The target, an AB hydrolase-1 domain-containing protein from bacteria: MAGELPCPCPCDHRLRLNGIELNVHIEGEGEPVLLLHGFPDDHQVWRRTVPALVGAGFRVIAPDLRGCGLSEAPPSEADYRLPLLVGDLVALLDHLGIGKVRLVGHDWGALIGWALALEHPARVERYAALSVGHPASYVGAPLKQKLMAYYILLLQLRGVIEASLRAADWWLFRTLTRTPGEVDHWIARLSRPGRLTAAINYYRANFALFFRRDWPRTAIPVMGLWSDGDFALCREQMTGTARWLNGPWRYHEIAGAGHWLQLEAPERVNALLCDFLQGTPT

The starting design, a 92-residue minibinder: MSSHYLPRLRELLQSQGFAGPIKTIYPKGNLYMFRGKLRRVAPDSPDDDEYVEAYVALGKKEENGDVQMEIYPASDVPDEEDIERIIERVAR

In silico complex, binder last:
């Protein structure tokens, strides 16, 4: 009886792609937009954005990335390597018959989005990165960014950091994320078997990416959104993106918001996304 | 934008990779259009820099402090109608 599945959201689809089962939220009609969440979210981080994009005439596609939300969570750390994460998205686009997509990524979804846009340029028409700038710009960012990224080293402590984050009713996790409207949702999702480790495996399986500088170039339109209250990502890693692009670059700085822009300043973020995503392909 | 913000705008432009003199093309209220040399990584050689002439449209919203910036290589902006369209978008 407890194993009976709740009735799924009618917009949610379970798809077997790239050897794994993914939960994918699909809503609206029109030109496709792919929304990629990050740590520690699932597709629901986009809940304030999906209605705005659907209302603007887009078909929104928002997967739960592997290990996250209602998607399958492989137990092996190696199953979280970037080529597999990107392969899931390529398989999703192929399944839906989408040649080129308008892409939006936040946090880890932004890093994965950069990999898709840079390494699969035939599949991406334009890209909006929230919080995380071009990977080479991140590598070249000032010392303060490297100090802000101390938690990545802590996440390499397998087992120890999982226990530490769970301890005392997730006290450390609640303290570090400081996002009261979301933290209970995250804890509920991460408390399921294997889910906290799966989310952390993104950092473990891809540790070398934080030092990789050799990325292809793109001439597609790119927009970067960064908020001045972001505790994990400094301004310079986003603004430095400009030197790594061959095409048009839009930068928008959102004052008074933190790391989760799409939840903390949804009206401003959604207006910028709608304007950018409606631009003509040329 | 008021003149109180001009030093921050130059700092922001430098953070984007602009080097050397920056020529103001269009100052109107809190909206600016600049031209200068943008340092970027050479397309065929990741260890080398190249410098391209680029336009930058920059706006700051007084009501919330948000900053908006659009950067284009000068070769991608062939005439004044393109410049005016960019300015109008940034002004929104």
């Amino acid at each position: 009886m407890a194993g009976e599945l709740p009735c799924p959201c009618p917009c949610d689809h379970r798809l077997r792609l790239n050897g794994i089962e993914l939960n994918v939220h699909i809503e609206g009609e029109g030109e496709p937009v792919l929304l990629l969440h990050g740590f520690p979210d699932d597709h629901q981080v986009w809940r304030r954005t999906v209605p705005a994009l659907v209302g603007a005439g887009f078909r929104v596609i928002a997967p739960d990335l592997r290990g996250c939300g209602l998607s399958e969570a492989p137990p092996s750390e190696a199953d979280y390597r970037l080529p597999l994460l990107v392969g899931d998205l390529v398989a999703l686009l192929d399944h839906l018959g989408i040649g080129k997509v308008r892409l939006v990524g936040h946090d880890w979804g932004a890093l994965i989005g950069w990999a898709l846009a840079l390494e699969h340029p035939a599949r991406v028409e334009r890209y909006a990165a929230l919080s995380v700038g071009h990977p080479a710009s991140y590598v070249g960012a000032p010392l303060k960014q490297k100090l802000m990224a101390y938690y990545i080293l802590l996440l390499q402590l397998r087992g120890v950091i999982e226990a530490s984050l769970r301890a005392a009713d997730w006290w450390l996790f609640r303290t570090l994320t400081r996002t009261p409207g979301e933290v209970d949702h995250w804890i509920a999702r991460l408390s399921r078997p294997g889910r906290l480790t799966a989310a952390i495996n993104y950092y473990r399986a891809n540790f070398a990416l934080f030092f990789r500088r050799d990325w292809p170039r793109t001439a597609i339109p790119v927009m970067g959104l960064w908020s001045d209250g972001d505790f994990a990502l400094c301004r310079e890693q986003m603004t430095g993106t400009a030197r790594w692009l061959n095409g048009p670059w839009r930068y928008h700085e959102i004052a008074g918001a933190g790391h989760w822009l799409q939840l903390e300043a949804p009206e401003r973020v959604n207006a910028l996304l709608c304007d950018f995503l409606q631009g003509t392909p040329t | 934008m008021s003149s109180h913000y001009l030093p921050r705008l130059r700092e922001l432009l430098q953070s984007q990779g602009f080097a050397g003199p920056i020529k103001t093309i269009y100052p109107k209220g809190n909206l600016y259009m600049f031209r200068g040399k943008l340092r970027r990584v050479a397309p065929d050689s990741p260890d080398d820099d190249e410098y391209v002439e680029a336009y930058v449209a920059l706006g700051k919203k007084e009501e919330n402090g948000d900053v908006q910036m659009e950067i284009y290589p000068a070769s991608d902006v062939p005439d004044e109608e393109d410049i005016e369209r960019i300015i109008e978008r940034v002004a929104r």

The site centers on the target's strand from W249 to E253. The binder lays its fourth strand alongside, with V67, M69 and I71 making backbone hydrogen bonds to target E253, Y251 and W249. To one side, the binder's first helix and second strand meet target T239, R243 and W244. To the other, its final helix lies near target R250 and D275.

All structures and binding outcomes here are computed, and none has been measured. Each mutant is made from, and compared with, the best design so far, which I'll call the working design.

Following R40N+R92E, the binder is predicted to bind about as strongly as before. Binder position 40 trades packing on target R243 for a hydrogen bond to R217, while position 92 loses its salt bridge to target D275. Either these contacts matter little or the changes offset each other. The starting design stays.

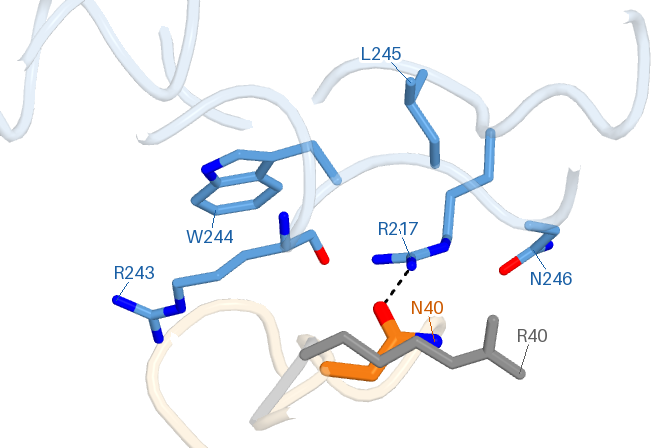
R40N near target R217, R243 and N246, with the old side chain gray, the new one orange and target residues blue. Throughout, dashed lines are the polar contacts of just the one model drawn; a bond that most other predictions lack is treated as absent in the text.

Variant Q16M comes out as affinity-preserving in the model. The binder's glutamine packs on target T239 and hydrogen-bonds to W249. Methionine cannot keep that bond, but it packs on both T239 and Y251, apparently an even trade. It is not adopted.

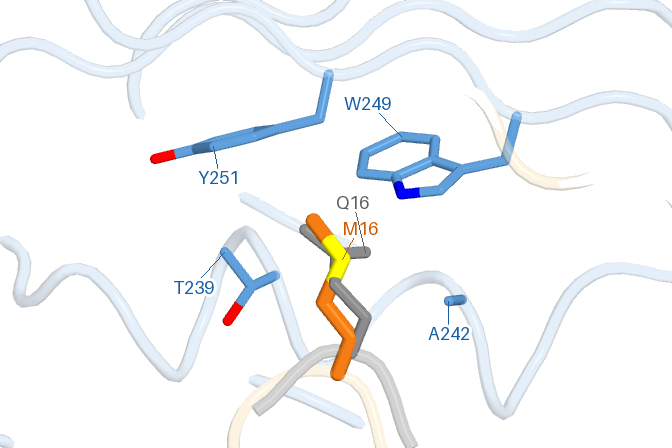
Q16M with target T239, W249 and Y251.

All told, the L12W+Q16K variant is expected to bind much the same. Binder L12 only grazes target R235 and Y251, and the larger tryptophan finds no stable contact. K16 gives up the bond to W249 and just brushes E236 and T239. This helix seems to contribute little here, and neither replacement is kept.

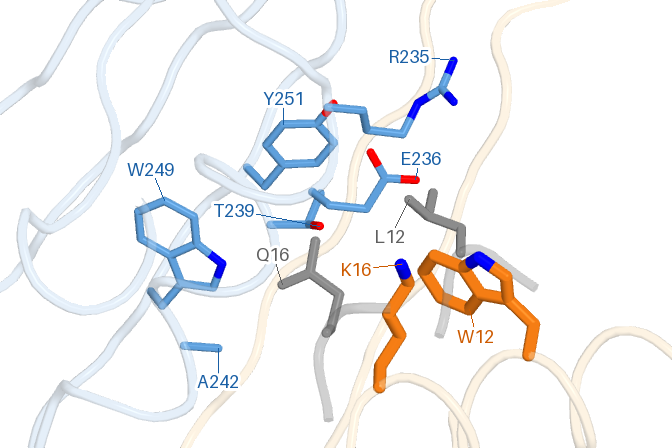
L12W+Q16K with target R235, E236, T239 and W249.

Carrying I71P+Y72Q, the binder is severely impaired in predicted binding, and the model cannot place it reliably. Binder I71 normally pairs with and packs on target W249, while Y72 rests on P248. Proline has no backbone NH and fits poorly in a strand, so broken pairing is a likely cause, though losing the aromatic ring may also count. Both are discarded.

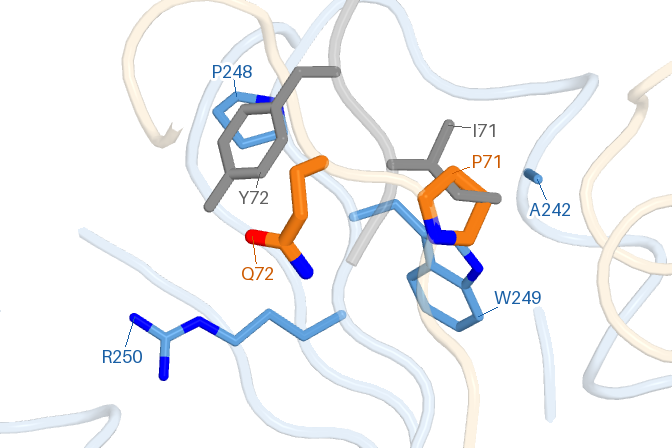
I71P+Y72Q laid onto the earlier design's pose, beside target P248 and W249.

Following D66A+S75E, the binder is predicted to bind more strongly. Binder D66 has a salt bridge to target R268, a hydrogen bond to the A255 backbone and packing on I254. Alanine gives these up and packs on E253, while E75, like the serine, makes no lasting contact. Elsewhere, binder R40 reaches target N246 and V67 packs on Y251. A small neutral residue may sit better beside the acidic E253, but the two replacements cannot be separated. This becomes the working design.

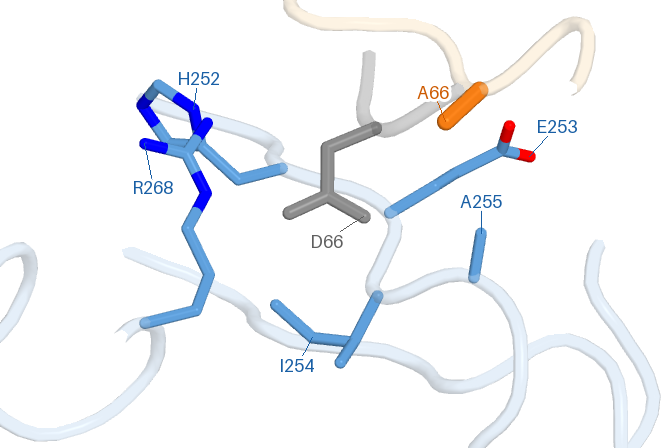
D66A with target E253, I254, A255 and R268.

Variant Q16M, on this new background, is modelled as affinity-lowering. Methionine again packs on target T239 and Y251, but now displaces hydrogen bonds to both T239 and W249. The binder's recently gained R40 bond to N246 and V67 packing on Y251 also disappear. The same replacement was neutral earlier, so its cost seems to depend on the surrounding interface. Glutamine stays.

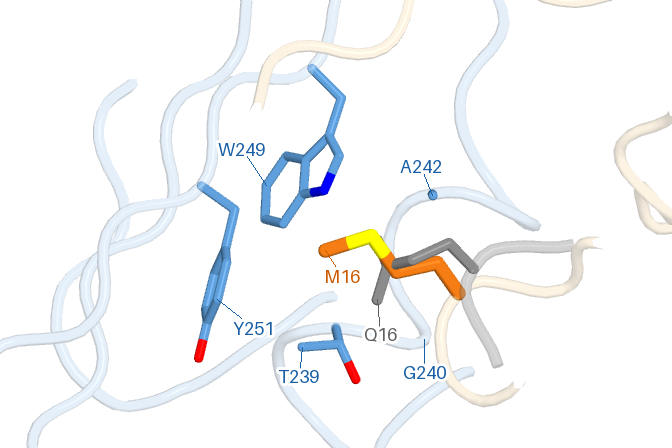
Q16M with target T239, A242, W249 and Y251.

All told, the D76Y variant binds more strongly in the prediction. The aspartate in this binder loop hardly reaches the target, whereas tyrosine packs on target P248 and P281. Proline rings make good partners for an aromatic face, which plausibly explains the gain. New hydrogen bonds also link binder Q68, E70 and D82 to the target's E253 backbone, H252 and T282, respectively. Y76 joins the working design.

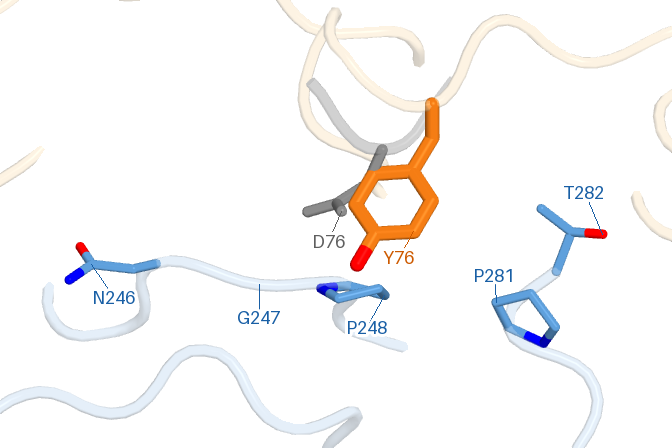
D76Y with target G247, P248, P281 and T282.

Carrying Q16N, the binder is essentially unchanged in predicted binding. By now binder Q16 only skims target T239, and the shorter amide does likewise with T239 and A242, so there seems little to lose. The working design keeps Q16.

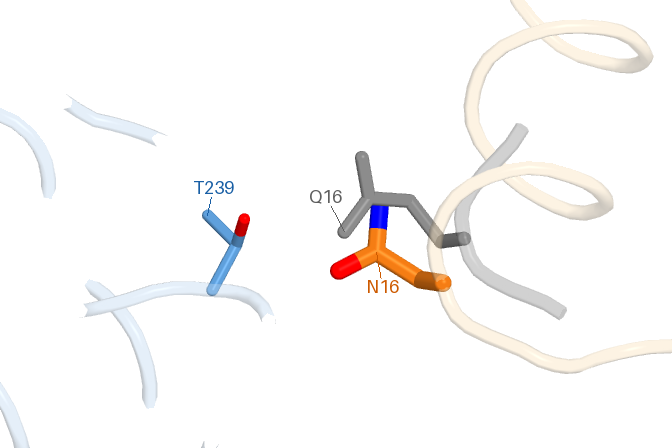
Q16N beside target T239.

Following P43D+A66D, the binder is expected to bind more weakly. Binder D43 gains a salt bridge to target R217, which proline only brushed, and a hydrogen bond to N246. D66 recovers its old contacts, including the R268 salt bridge, while V67 loses its packing on Y251. Extra charge pairs need not help, perhaps because charged groups must shed water to form them. The pair is dropped.

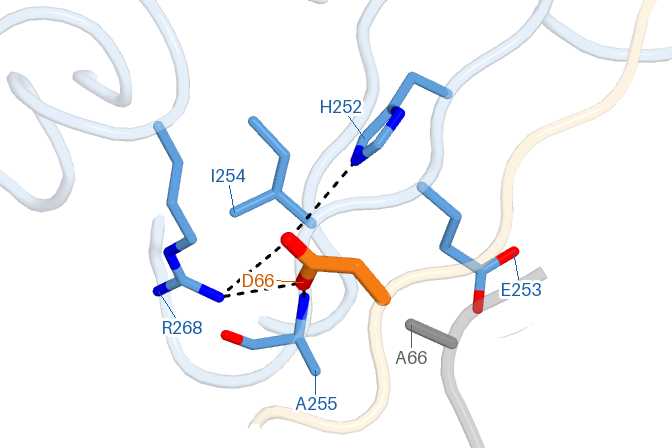
A66D with target E253, I254, A255 and R268.

Variant Q68I+Y72M is predicted to be strongly affinity-lowering. Binder Q68 hydrogen-bonds to target H252, R268 and the E253 backbone, while isoleucine retains only packing on H252. M72 loses the tyrosine's packing on P248 and T282. Either the missing amide or the missing ring could be responsible, and neither replacement is kept.

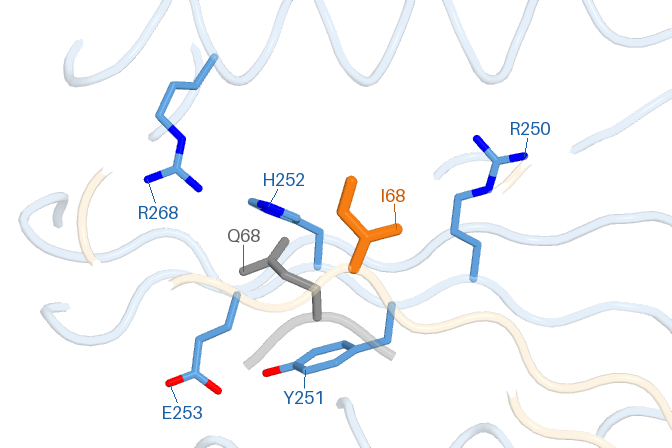
Q68I with target H252, E253 and R268.

All told, the R39Y+V67W variant binds far more weakly in the model. Y39 removes a binder charge close to the like-charged target R243 and merely grazes A242, but binder D49 also loses its salt bridge to R243. W67 keeps the backbone bond to E253 without valine's packing on Y251. The large rings may fit poorly, though the blame cannot be divided. The working design stands.

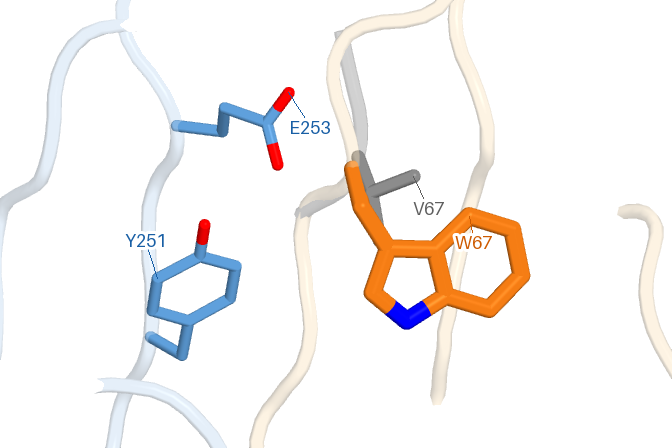
V67W with target Y251 and E253.

Carrying P43D+M69I+P78K, the binder is improved in predicted binding. Binder D43 hydrogen-bonds to target N246, this time without the R217 salt bridge. I69 keeps methionine's backbone pairing and packing with Y251, and its branched side chain may stabilize the strand. Position 78 has no steady contact before or after. No one replacement can claim the gain, but D43 appearing here makes A66D the likelier culprit in the earlier pair. All three enter the working design.

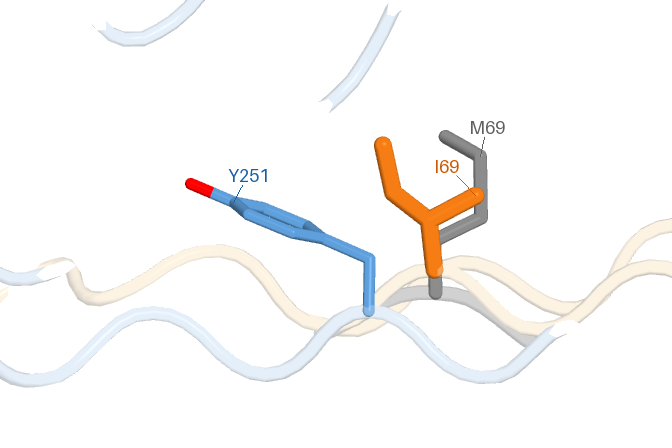
M69I beside target Y251.

Following V67R, the binder is expected to bind about as strongly as before. The arginine only brushes target Y251, and this position's backbone bond to E253 is lost. New hydrogen bonds from binder N64 to target D228 and from Y76 to the A219 backbone may compensate. Valine is retained.

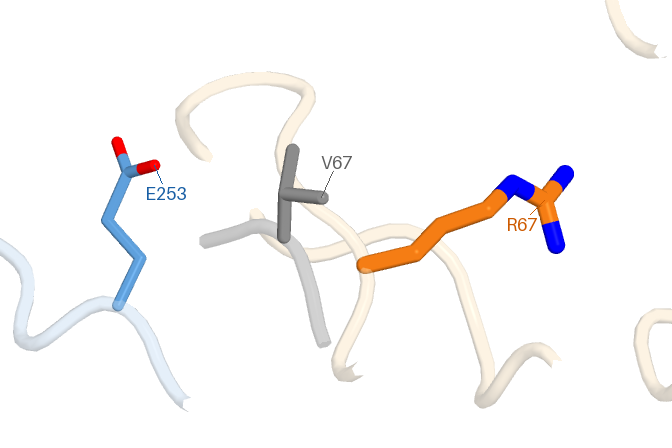
V67R beside target E253.

Variant G36A is modelled as sharply affinity-lowering. Neither residue has a stable target contact, so the interface does not explain this. Glycine in the binder's second strand may allow a backbone shape or tight internal packing that a methyl group disturbs. G36 stays.

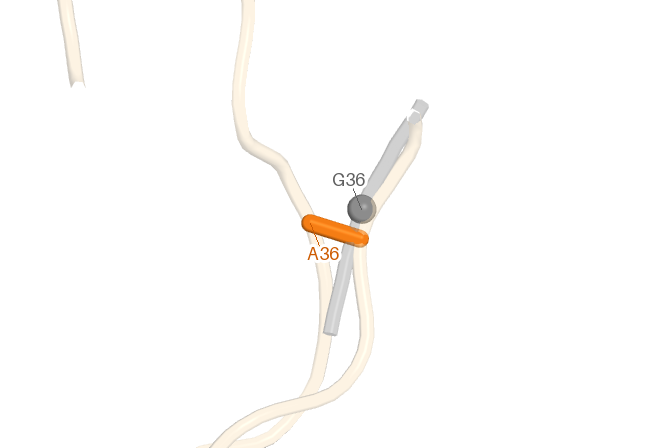
G36A, with no target residue close enough to be drawn.

All told, the I71T+Y76H+R89A variant is predicted to bind far more weakly. Binder T71 keeps the pairing and packing with target W249, though with a more polar side chain. H76 exchanges packing on G247, P248 and P281 for a hydrogen bond to the N246 backbone. A89 loses arginine's packing on R250 and its bond to the T282 backbone. Any of these could contribute, and none is carried forward.

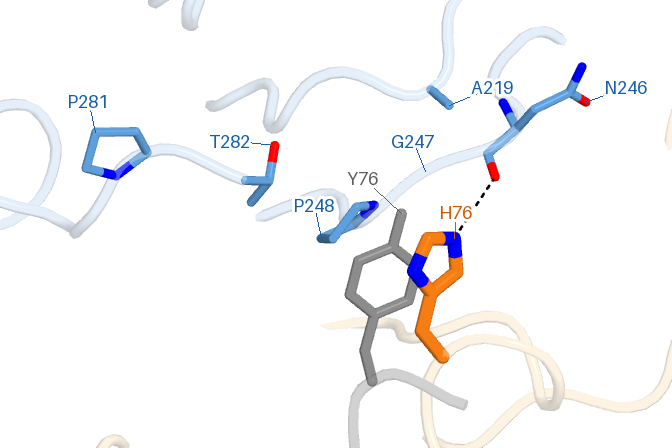
Y76H with target N246, G247, P248 and P281.

Carrying R89F, the binder is greatly impaired in predicted binding. Binder R89 looks awkward beside the like-charged target R250, but it packs there and hydrogen-bonds to the T282 backbone. Phenylalanine packs on R250 and D275 but cannot make that bond, and binder A66 and Q68 lose contacts with E253 and R268. This polar patch appears to prefer a long hydrogen-bond donor to a hydrophobic ring, so R89 stays.

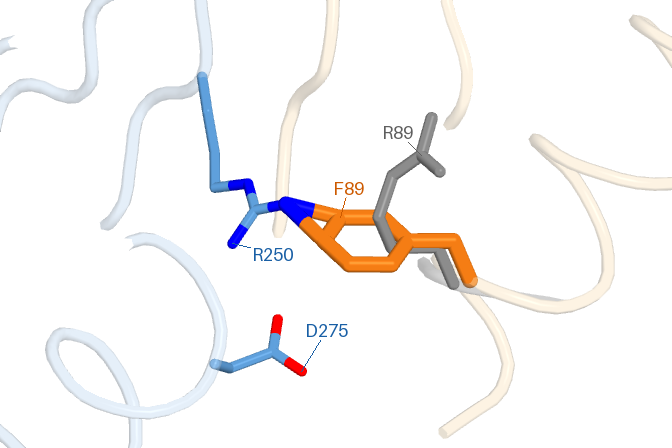
R89F with target R250 and D275, the old binder laid onto the new pose.

Following H4F+K23E, the binder's predicted binding is about the same. Neither binder position holds a target contact before or after. Binder R92 loses its salt bridge to target D275, again with no apparent penalty. The working design is unchanged.

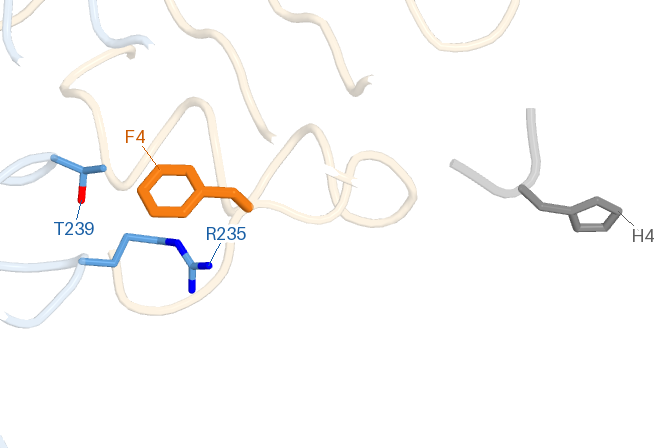
H4F with target R235 and T239, the old binder laid onto the new pose.

The best design overall is the starting sequence with P43D+D66A+M69I+S75E+D76Y+P78K. It is predicted to bind far more strongly than the start, with a confidently modelled interface: MSSHYLPRLRELLQSQGFAGPIKTIYPKGNLYMFRGKLRRVADDSPDDDEYVEAYVALGKKEENGAVQIEIYPAEYVKDEEDIERIIERVAR

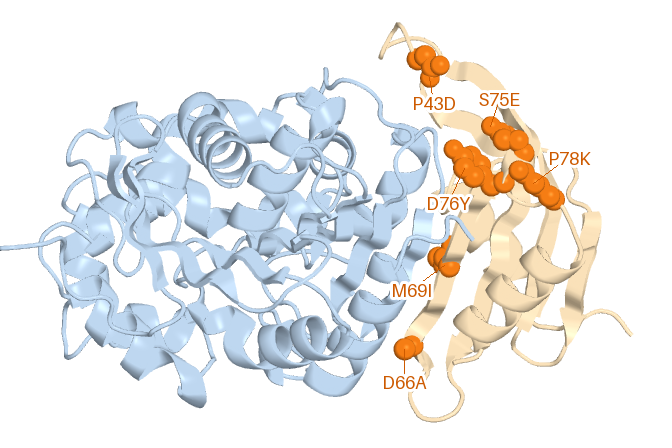
The final complex, with the target pale blue, the binder pale orange and side chains that differ from the start as orange spheres.

So what does this target want? The predictions favor a binder strand paired with target W249 to E253, with hydrophobic side chains at binder positions 69 and 71 against Y251 and W249. The best design has a small neutral residue at 66 and a glutamine at 68 bonding to target H252 and R268. On one flank, binder V41 holds target R243 and W244, supported by D49 at R243 and D43 at N246.

Around target P248, P281 and T282, the predictions favor aromatic packing from binder Y72 and Y76, with Y76 the only gain traced to a single replacement. They also favor keeping arginine at 89 and glycine at 36, each costly to replace on its own. Binder position 16 tolerates several side chains, although methionine is unfavorable in one background.

They argue against proline in the pairing strand and, less certainly because other replacements came along, against aspartate at 66, tryptophan at 67 and a hydrophobic residue at 68. Finally, avoid judging by charge alone: in these models a design can improve while losing a salt bridge, and get much worse when a like-charge pair is removed.